The target is the minor capsid protein from Heliobacteriaceae.

Target sequence: MKVMDLIQYLCNRVEAVYFANRFPPTGPDDCVVVTIFGGGPPDRNIRRPSFQVMVRSKHPAQAEQKAGEFLDMLHQKRGFQIGSEQVILCNAQNSAPLYAGTDENGRSFYSVNFSILLEVD

Starting nanobody binder, numbered sequentially along its chain: QWQLVESGGGLVQAGGSLRLSCTASGFTFSLYHMGWYRQTAGNEREWVAFISFRGSKVYADSVKGRFTISRDNAKNTVYLQMNSLKPEDTAVYYCAAFLVDNADLTHWGQGTPVTVSS

Co-folded model of the target and the binder:
């Protein structure tokens, strides 16, 4: 699973300014970073990646609400494609967005993490 | 080589309007977020408005309801419509392009000055 294919899927469904992997040094206060990480080991044609959506905003309630939109859209979602790969199931790892701190400029962070079960050729 | 060229700046009276344009070349414009930033003497550059590669828009609180960002991918151009201008909007305005999958690949224009007289 590639981060840009995931962003292409997400940006059609949740309105936000997306970046891959890290916040740019001079980016807008209100944006979203998508990161793919290890998850479970491979098993033949089955993959178990995890990904995080980290939401930043100067308005803490807006960051929490936006993170909740990802949670609501993706939890227990079945039978869709990211790039050429078939997602069998996507589950949120937590029941609610996780507060992830505030930076030196007063911007609040909320994260949602997902586990994916996908089939590759 | 990539290029960003701003235009449309100038002198305007308070309450007036200006439309800034930024035309891009040398990169695939439709894959970039576009932003407008401004800077006054002795201060850090601040973001003003941002439009994602898919058209989602975010604004700084100081300009919400007065400024509108838009893009025309066929013309490789981003716009900033500035209405109800105030003397506090006086700054050099910069166009910026941000690549979605590499936060270090940011392109900056040369800037266009805007002066709002009282």
């Amino acid at each position: 699973m590639k981060v840009m294919d995931l962003i292409q899927y997400l940006c059609n469904r949740v309105e936000a300014v997306y970046f891959a992997n890290r916040f740019p040094p001079t980016g807008p206060d209100d944006c979203v970073v998508v990161t793919i990480f290890g998850g479970g080991p491979p098993d033949r044609n089955i993959r178990r990646p995890s990904f995080q959506v980290m939401v930043r905003s100067k308005h803490p309630a807006q960051a929490e609400q936006k993170a909740g939109e990802f949670l609501d859209m993706l939890h227990q979602k079945r039978g869709f494609q990211i790039g050429s790969e078939q997602v069998i199931l996507c589950n949120a790892q937590n029941s609610a967005p996780l507060y992830a701190g505030t930076d030196e400029n007063g911007r609040s962070f909320y994260s949602v993490n997902f586990s994916i079960l996908l089939e590759v050729d | 080589q990539w290029q960003l060229v701003e235009s449309g700046g100038g002198l305007v009276q308070a309450g007036g309007s200006l439309r800034l344009s930024c035309t891009a070349s040398g990169f695939t414009f439709s894959l970039y977020h576009m932003g407008w930033y401004r800077q006054t003497a002795g201060n850090e550059r601040e973001w003003v408005a941002f439009i994602s590669f898919r058209g989602s828009k975010v604004y700084a609180d100081s300009v919400k309801g007065r400024f509108t960002i838009s893009r025309d991918n066929a013309k490789n151009t981003v716009y900033l419509q500035m209405n109800s201008l105030k003397p506090e909007d006086t700054a050099v305005y910069y166009c910026a392009a941000f690549l979605v999958d590499n936060a270090d690949l940011t392109h900056w224009g040369q800037g266009t000055p805007v002066t709002v007289s009282s």

All structures and changes in binding described here are computed predictions, not laboratory measurements.

The first step substitutes R to F at position 54, in the binder's CDR2 loop. Carrying this substitution, the modelled complex appears far less stable than with the starting design, which remains the current lead. R54 rests against target C11 and hydrogen-bonds to target N12. Phenylalanine cannot make that bond, and its rigid ring may fit poorly beside the target's helix, but the variant has no reliable docked structure to confirm this.

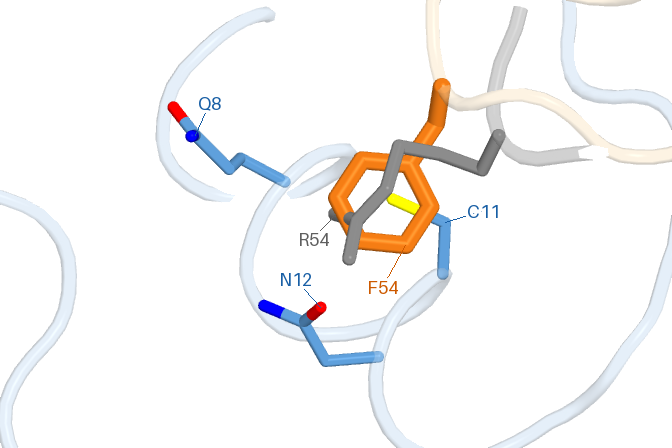
R to F at binder position 54, with the old side chain in gray, the new one in orange, and target Q8, C11 and N12 in blue. Each close-up shows one of several predicted models, with close polar atoms joined by dashes; the text follows the consensus of the predictions, so the two can differ.

Next comes H to G at position 33, in CDR1. Due to this substitution, the predicted interaction is severely undermined, and H33 stays. The histidine lies against V17 and F19 on a target strand and hydrogen-bonds to the backbone of Y18 between them. The variant cannot be placed with confidence, but removing the side chain presumably sacrifices both the packing and the bond.

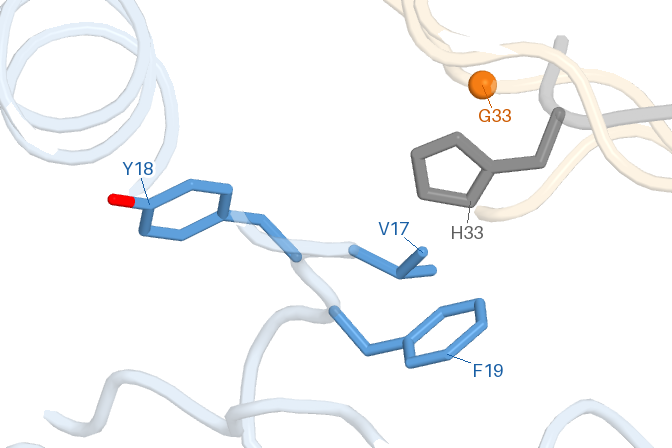
H to G at binder position 33, beside target V17, Y18 and F19.

The variant with R to W at position 54 is predicted to engage the target far less strongly than the current lead, and is dropped. How it would sit is uncertain. The space by target C11 and N12 may accept a flexible arginine more readily than a broad aromatic ring.

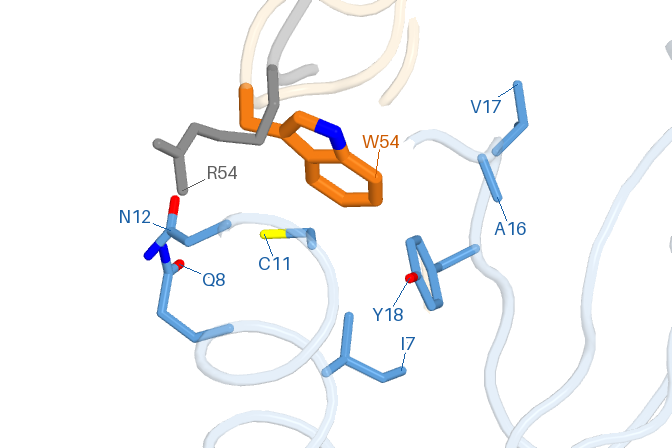
R to W at binder position 54, among target residues including Q8, C11, N12 and V17.

Substituting V to I at position 100, in CDR3, is expected to lower affinity sharply, so the lead is unchanged. V100 touches target M4 and I7, while its backbone hydrogen-bonds to the backbone of target A20. Isoleucine is only one carbon larger, yet no dependable binding arrangement emerges. Perhaps there is little spare room where the two backbones meet.

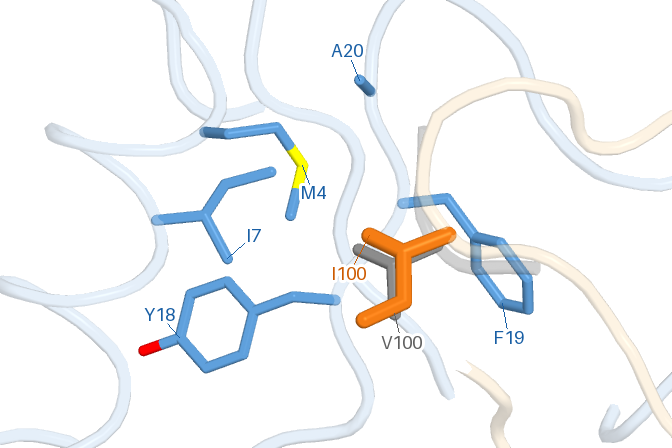
V to I at binder position 100, near target M4, I7 and A20.

The following step pairs R to S at position 54 with S to G at position 56. With both, the modelled binder grips the target much worse, and neither is kept. S54 still touches target C11 but lacks the bond to N12, and G56, like the serine before it, only grazes the region around target E15. Farther away, binder Y37 stops packing against target T26, and binder F50 and F98 lose target F19. Glycine may loosen the loop, although the two substitutions cannot be judged separately.

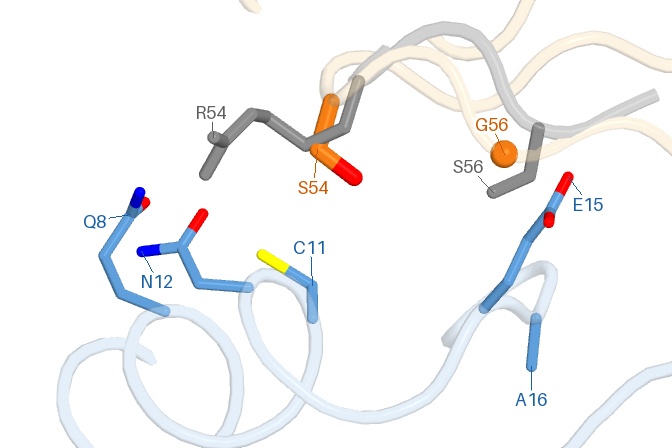
R to S at binder position 54 and S to G at position 56, with target C11, N12, E15 and A16.

Carrying F to H at position 98, in CDR3, the computed complex appears about as stable as the current lead, which stays in place. F98 covers target F19, P24, T26 and G27, whereas H98 merely brushes F19 and T26. Binder Y37 rearranges its hydrogen bonds around target T26 and G27, binder W47 shifts its packing from target D29 to G27, and binder S52 loses target V17. The gains and losses may roughly cancel.

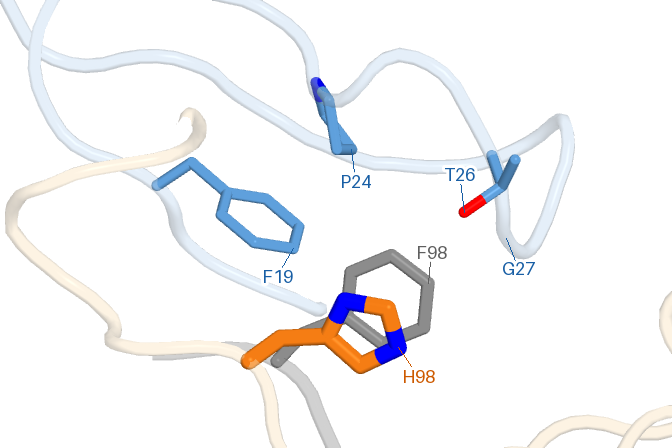
F to H at binder position 98, facing target F19, P24, T26 and G27.

Due to R to L at position 54, the modelled interaction is greatly weakened, and the substitution is set aside. Leucine has no polar group to take over arginine's bond to target N12, and the variant's placement is unresolved. Together with phenylalanine and tryptophan, it suggests that bulky hydrophobic groups are ill suited to the surface around target C11.

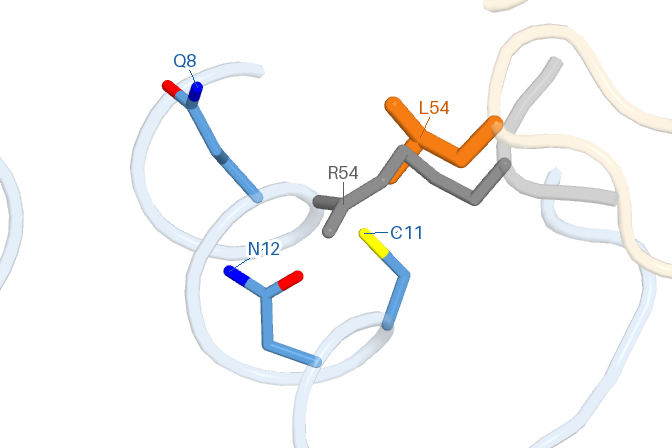
R to L at binder position 54, next to target Q8, C11 and N12.

The variant with V to P at position 100 is predicted to engage the target far more strongly, and becomes the current lead. P100 keeps the contact with target M4 and the backbone bond to A20, but no longer reaches I7, and binder F98 loses target G27. The contacts alone therefore do not explain the gain. Proline restricts its own backbone while its carbonyl can still accept a hydrogen bond, so it may hold CDR3 in a shape ready for binding.

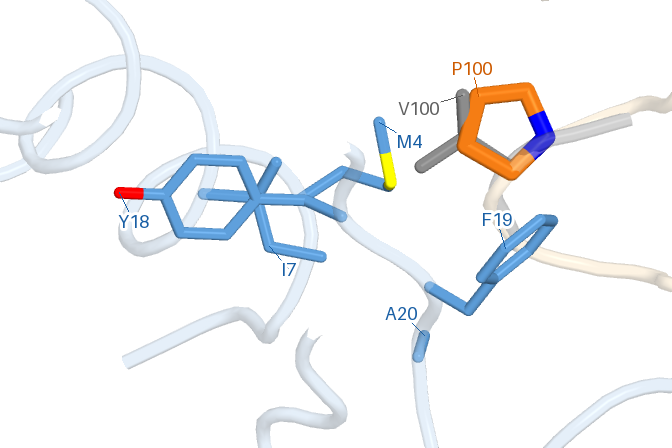
V to P at binder position 100, near target M4, I7 and A20.

Combining S to F at position 52 with F to W at position 98 is expected to lower affinity greatly, and the pair is discarded. In the lead, S52 sits against target V17, and F98 against target F19, P24 and T26. Both replacements add bulk, so crowding is plausible, but there is no trustworthy structure and either could be responsible.

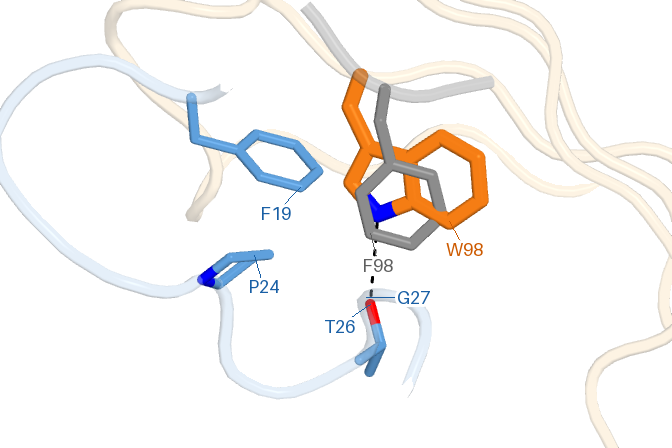
F to W at binder position 98, facing target F19, P24, T26 and G27.

The next step revisits F to H at position 98, now alongside P100. With it, the binder is predicted to grip the target better, and it becomes the current lead. H98 stays against target F19 while releasing P24 and T26, and binder W47 and F50 both settle onto target G27. Binder Y37 loses its bond to the target T26 backbone, and binder V58 loses target D30. The smaller ring may let this target loop sit more comfortably. The same substitution is neutral alongside V100, so its value seems to depend on the surrounding sequence.

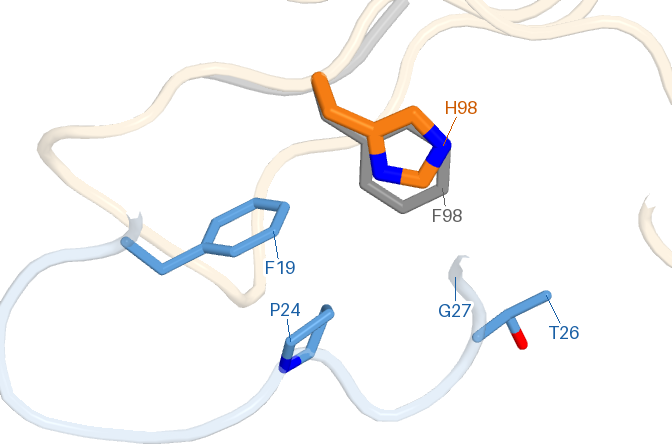
F to H at binder position 98, with target F19, P24, T26 and G27.

Carrying R to Q at position 54 and S to N at position 56, the modelled complex appears less stable than the current lead, which is retained. Q54 keeps target C11 and hydrogen-bonds to Q8 instead of N12. In the lead, S56 touches target E15 and A16 and bonds to the A16 backbone, and N56 preserves all but the A16 packing. Elsewhere, binder W47 loses both its bond and its packing with target D29, and binder S52 loses target V17. These indirect losses may matter more than the local exchange.

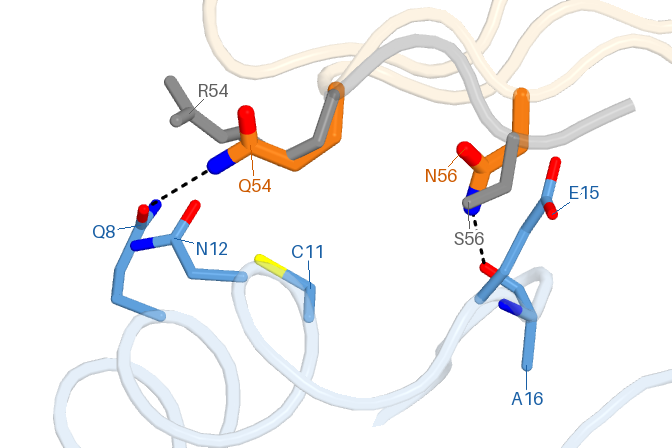
R to Q at binder position 54 and S to N at position 56, with target Q8, C11, N12, E15 and A16.

Due to V to Y at position 58, in CDR2, the predicted interaction is undermined, so valine stays. V58 spans target V17 and P28, whereas tyrosine touches only V17. Binder Y37 gains contacts with target T26 and G27, and binder F50 moves from target G27 to F19, but binder W47 again lets go of target D29. The larger ring may displace the target loop.

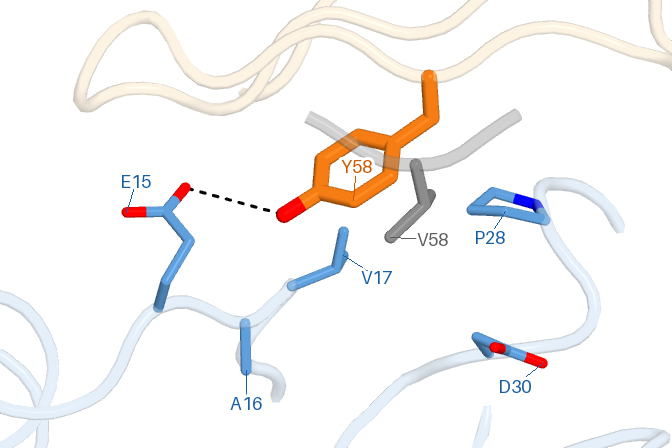
V to Y at binder position 58, near target V17, P28 and D30.

The variant with P to W at position 100 is computed to engage the target far less strongly than the current lead, and proline is retained. Tryptophan reaches both target M4 and I7, but the backbone bond to A20 disappears. Binder F53 also loses target Q8, and binder D101 loses target M4. A large side chain here probably pushes the backbones apart, at a cost that added hydrophobic contact does not repay.

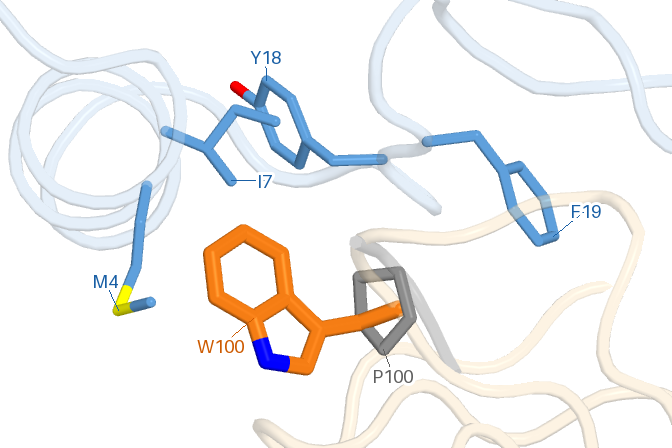
P to W at binder position 100, beside target M4, I7, Y18 and F19.

Substituting H to W at position 33 is expected to lower affinity steeply, and is not carried forward. Tryptophan, like histidine, offers a ring and a hydrogen-bond donor, but no convincing complex results. It may simply be too large for histidine's place along target V17, Y18 and F19.

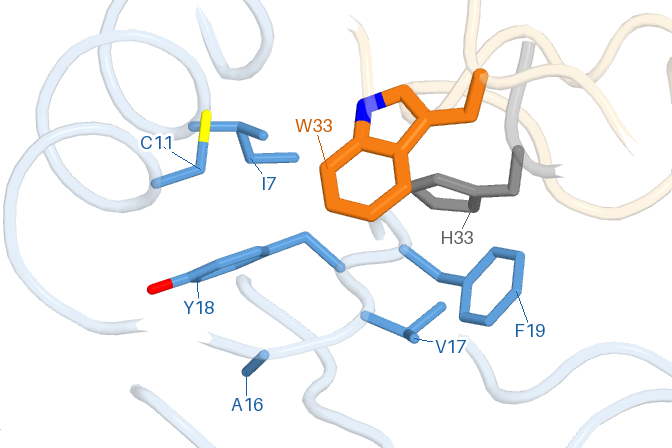
H to W at binder position 33, among target residues including V17, Y18 and F19.

Another step joins R to A at position 54 with D to E at position 101. With both, the modelled binder grips the target better and becomes the current lead. A54 keeps target C11 without bonding to N12, E101 touches target M4 just as aspartate does, and binder F53 loses target Q8. These contacts do not account for the gain, and neither substitution can be credited alone. The result does suggest that the N12 bond is dispensable, at least in this background.

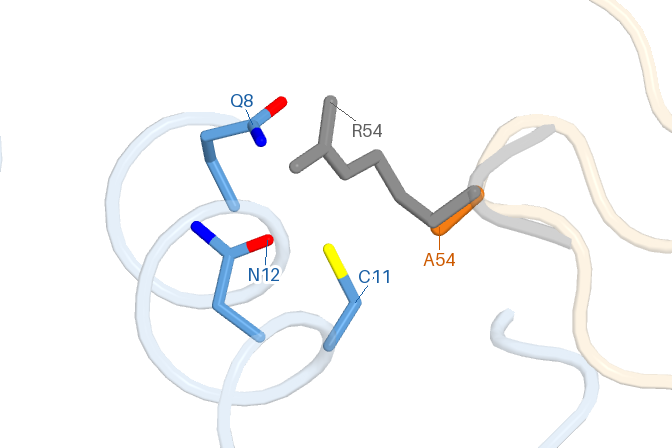
R to A at binder position 54, next to target Q8, C11 and N12.

Carrying V to I at position 58 and L to I at position 99, the predicted complex appears far less stable than the current lead, and both are dropped. Locally little changes: I58 still spans target V17 and P28, and residue 99 still only skims target F19. However, binder S56 loses its packing and hydrogen bond with target A16, and binder D61 loses its bond to target H59. Even conservative changes of shape may shift neighbors out of reach.

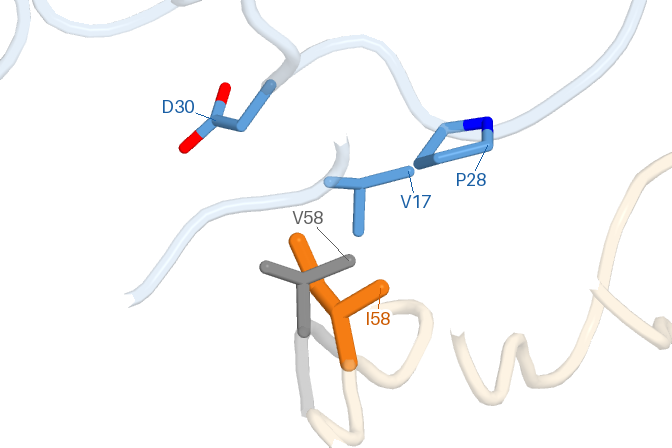
V to I at binder position 58, near target V17, P28 and D30.

Due to H to Y at position 33, the computed interaction is badly undermined, and the lead stands. Y33 keeps target V17 and the bond to the Y18 backbone but loses F19. Binder F53 gains target M4, while binder W47 parts from target D29 and binder S52 from target V17. Taken with glycine and tryptophan, this suggests that the site depends on histidine's size as well as its hydrogen bonding.

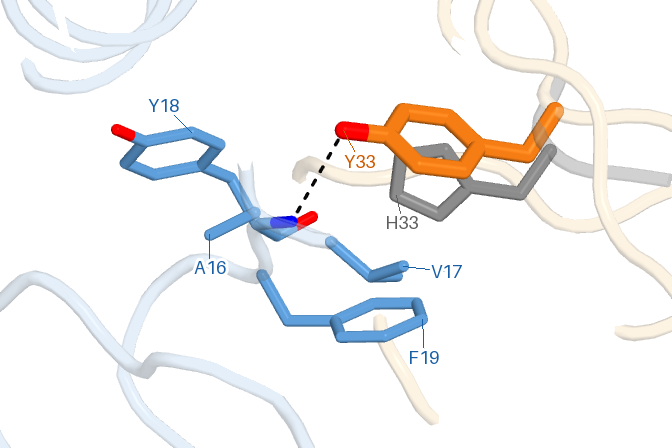
H to Y at binder position 33, beside target A16, V17, Y18 and F19.

The best design overall carries R to A at position 54, F to H at position 98, V to P at position 100 and D to E at position 101. It is predicted to bind far better than the starting design, and its interface is modelled with confidence.

Final sequence: QWQLVESGGGLVQAGGSLRLSCTASGFTFSLYHMGWYRQTAGNEREWVAFISFAGSKVYADSVKGRFTISRDNAKNTVYLQMNSLKPEDTAVYYCAAHLPENADLTHWGQGTPVTVSS

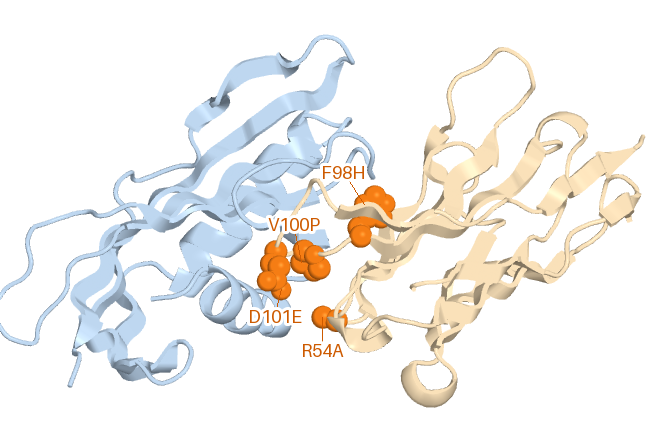
The whole final complex, with the target in pale blue, the binder in pale orange, and side chains that differ from the start as orange spheres.

The predictions favor a binder that covers the target strand from V17 to A20, along with the neighboring helix and loop. On the strand, they favor histidine at binder position 33 for packing and a bond to the backbone, and proline at 100 with its backbone bonded to target A20. Alongside that proline, histidine at 98 suits target F19. Compact CDR2 residues complete this surface: S52 against target V17, S56 against A16, and V58 between V17 and P28.

On the target helix, binder F53 meets I7 and C11, and a small alanine at 54 is favored in combination with glutamate at 101. The target loop from T26 to D29 is held by the binder's aromatic Y37, W47, F50 and W108. Binder D104 adds a salt bridge to target R22, and binder D61 a hydrogen bond to target H59. These aromatic residues and the two aspartates are never varied, so their roles rest on the modelled contacts alone.

The predictions disfavor bulky hydrophobic residues at 54, side chains larger than valine at 58 or 100, and either removing or enlarging the ring at 33. They also warn against enlarging 52 and 98 together, and against changes that break the hydrogen bond between binder W47 and target D29.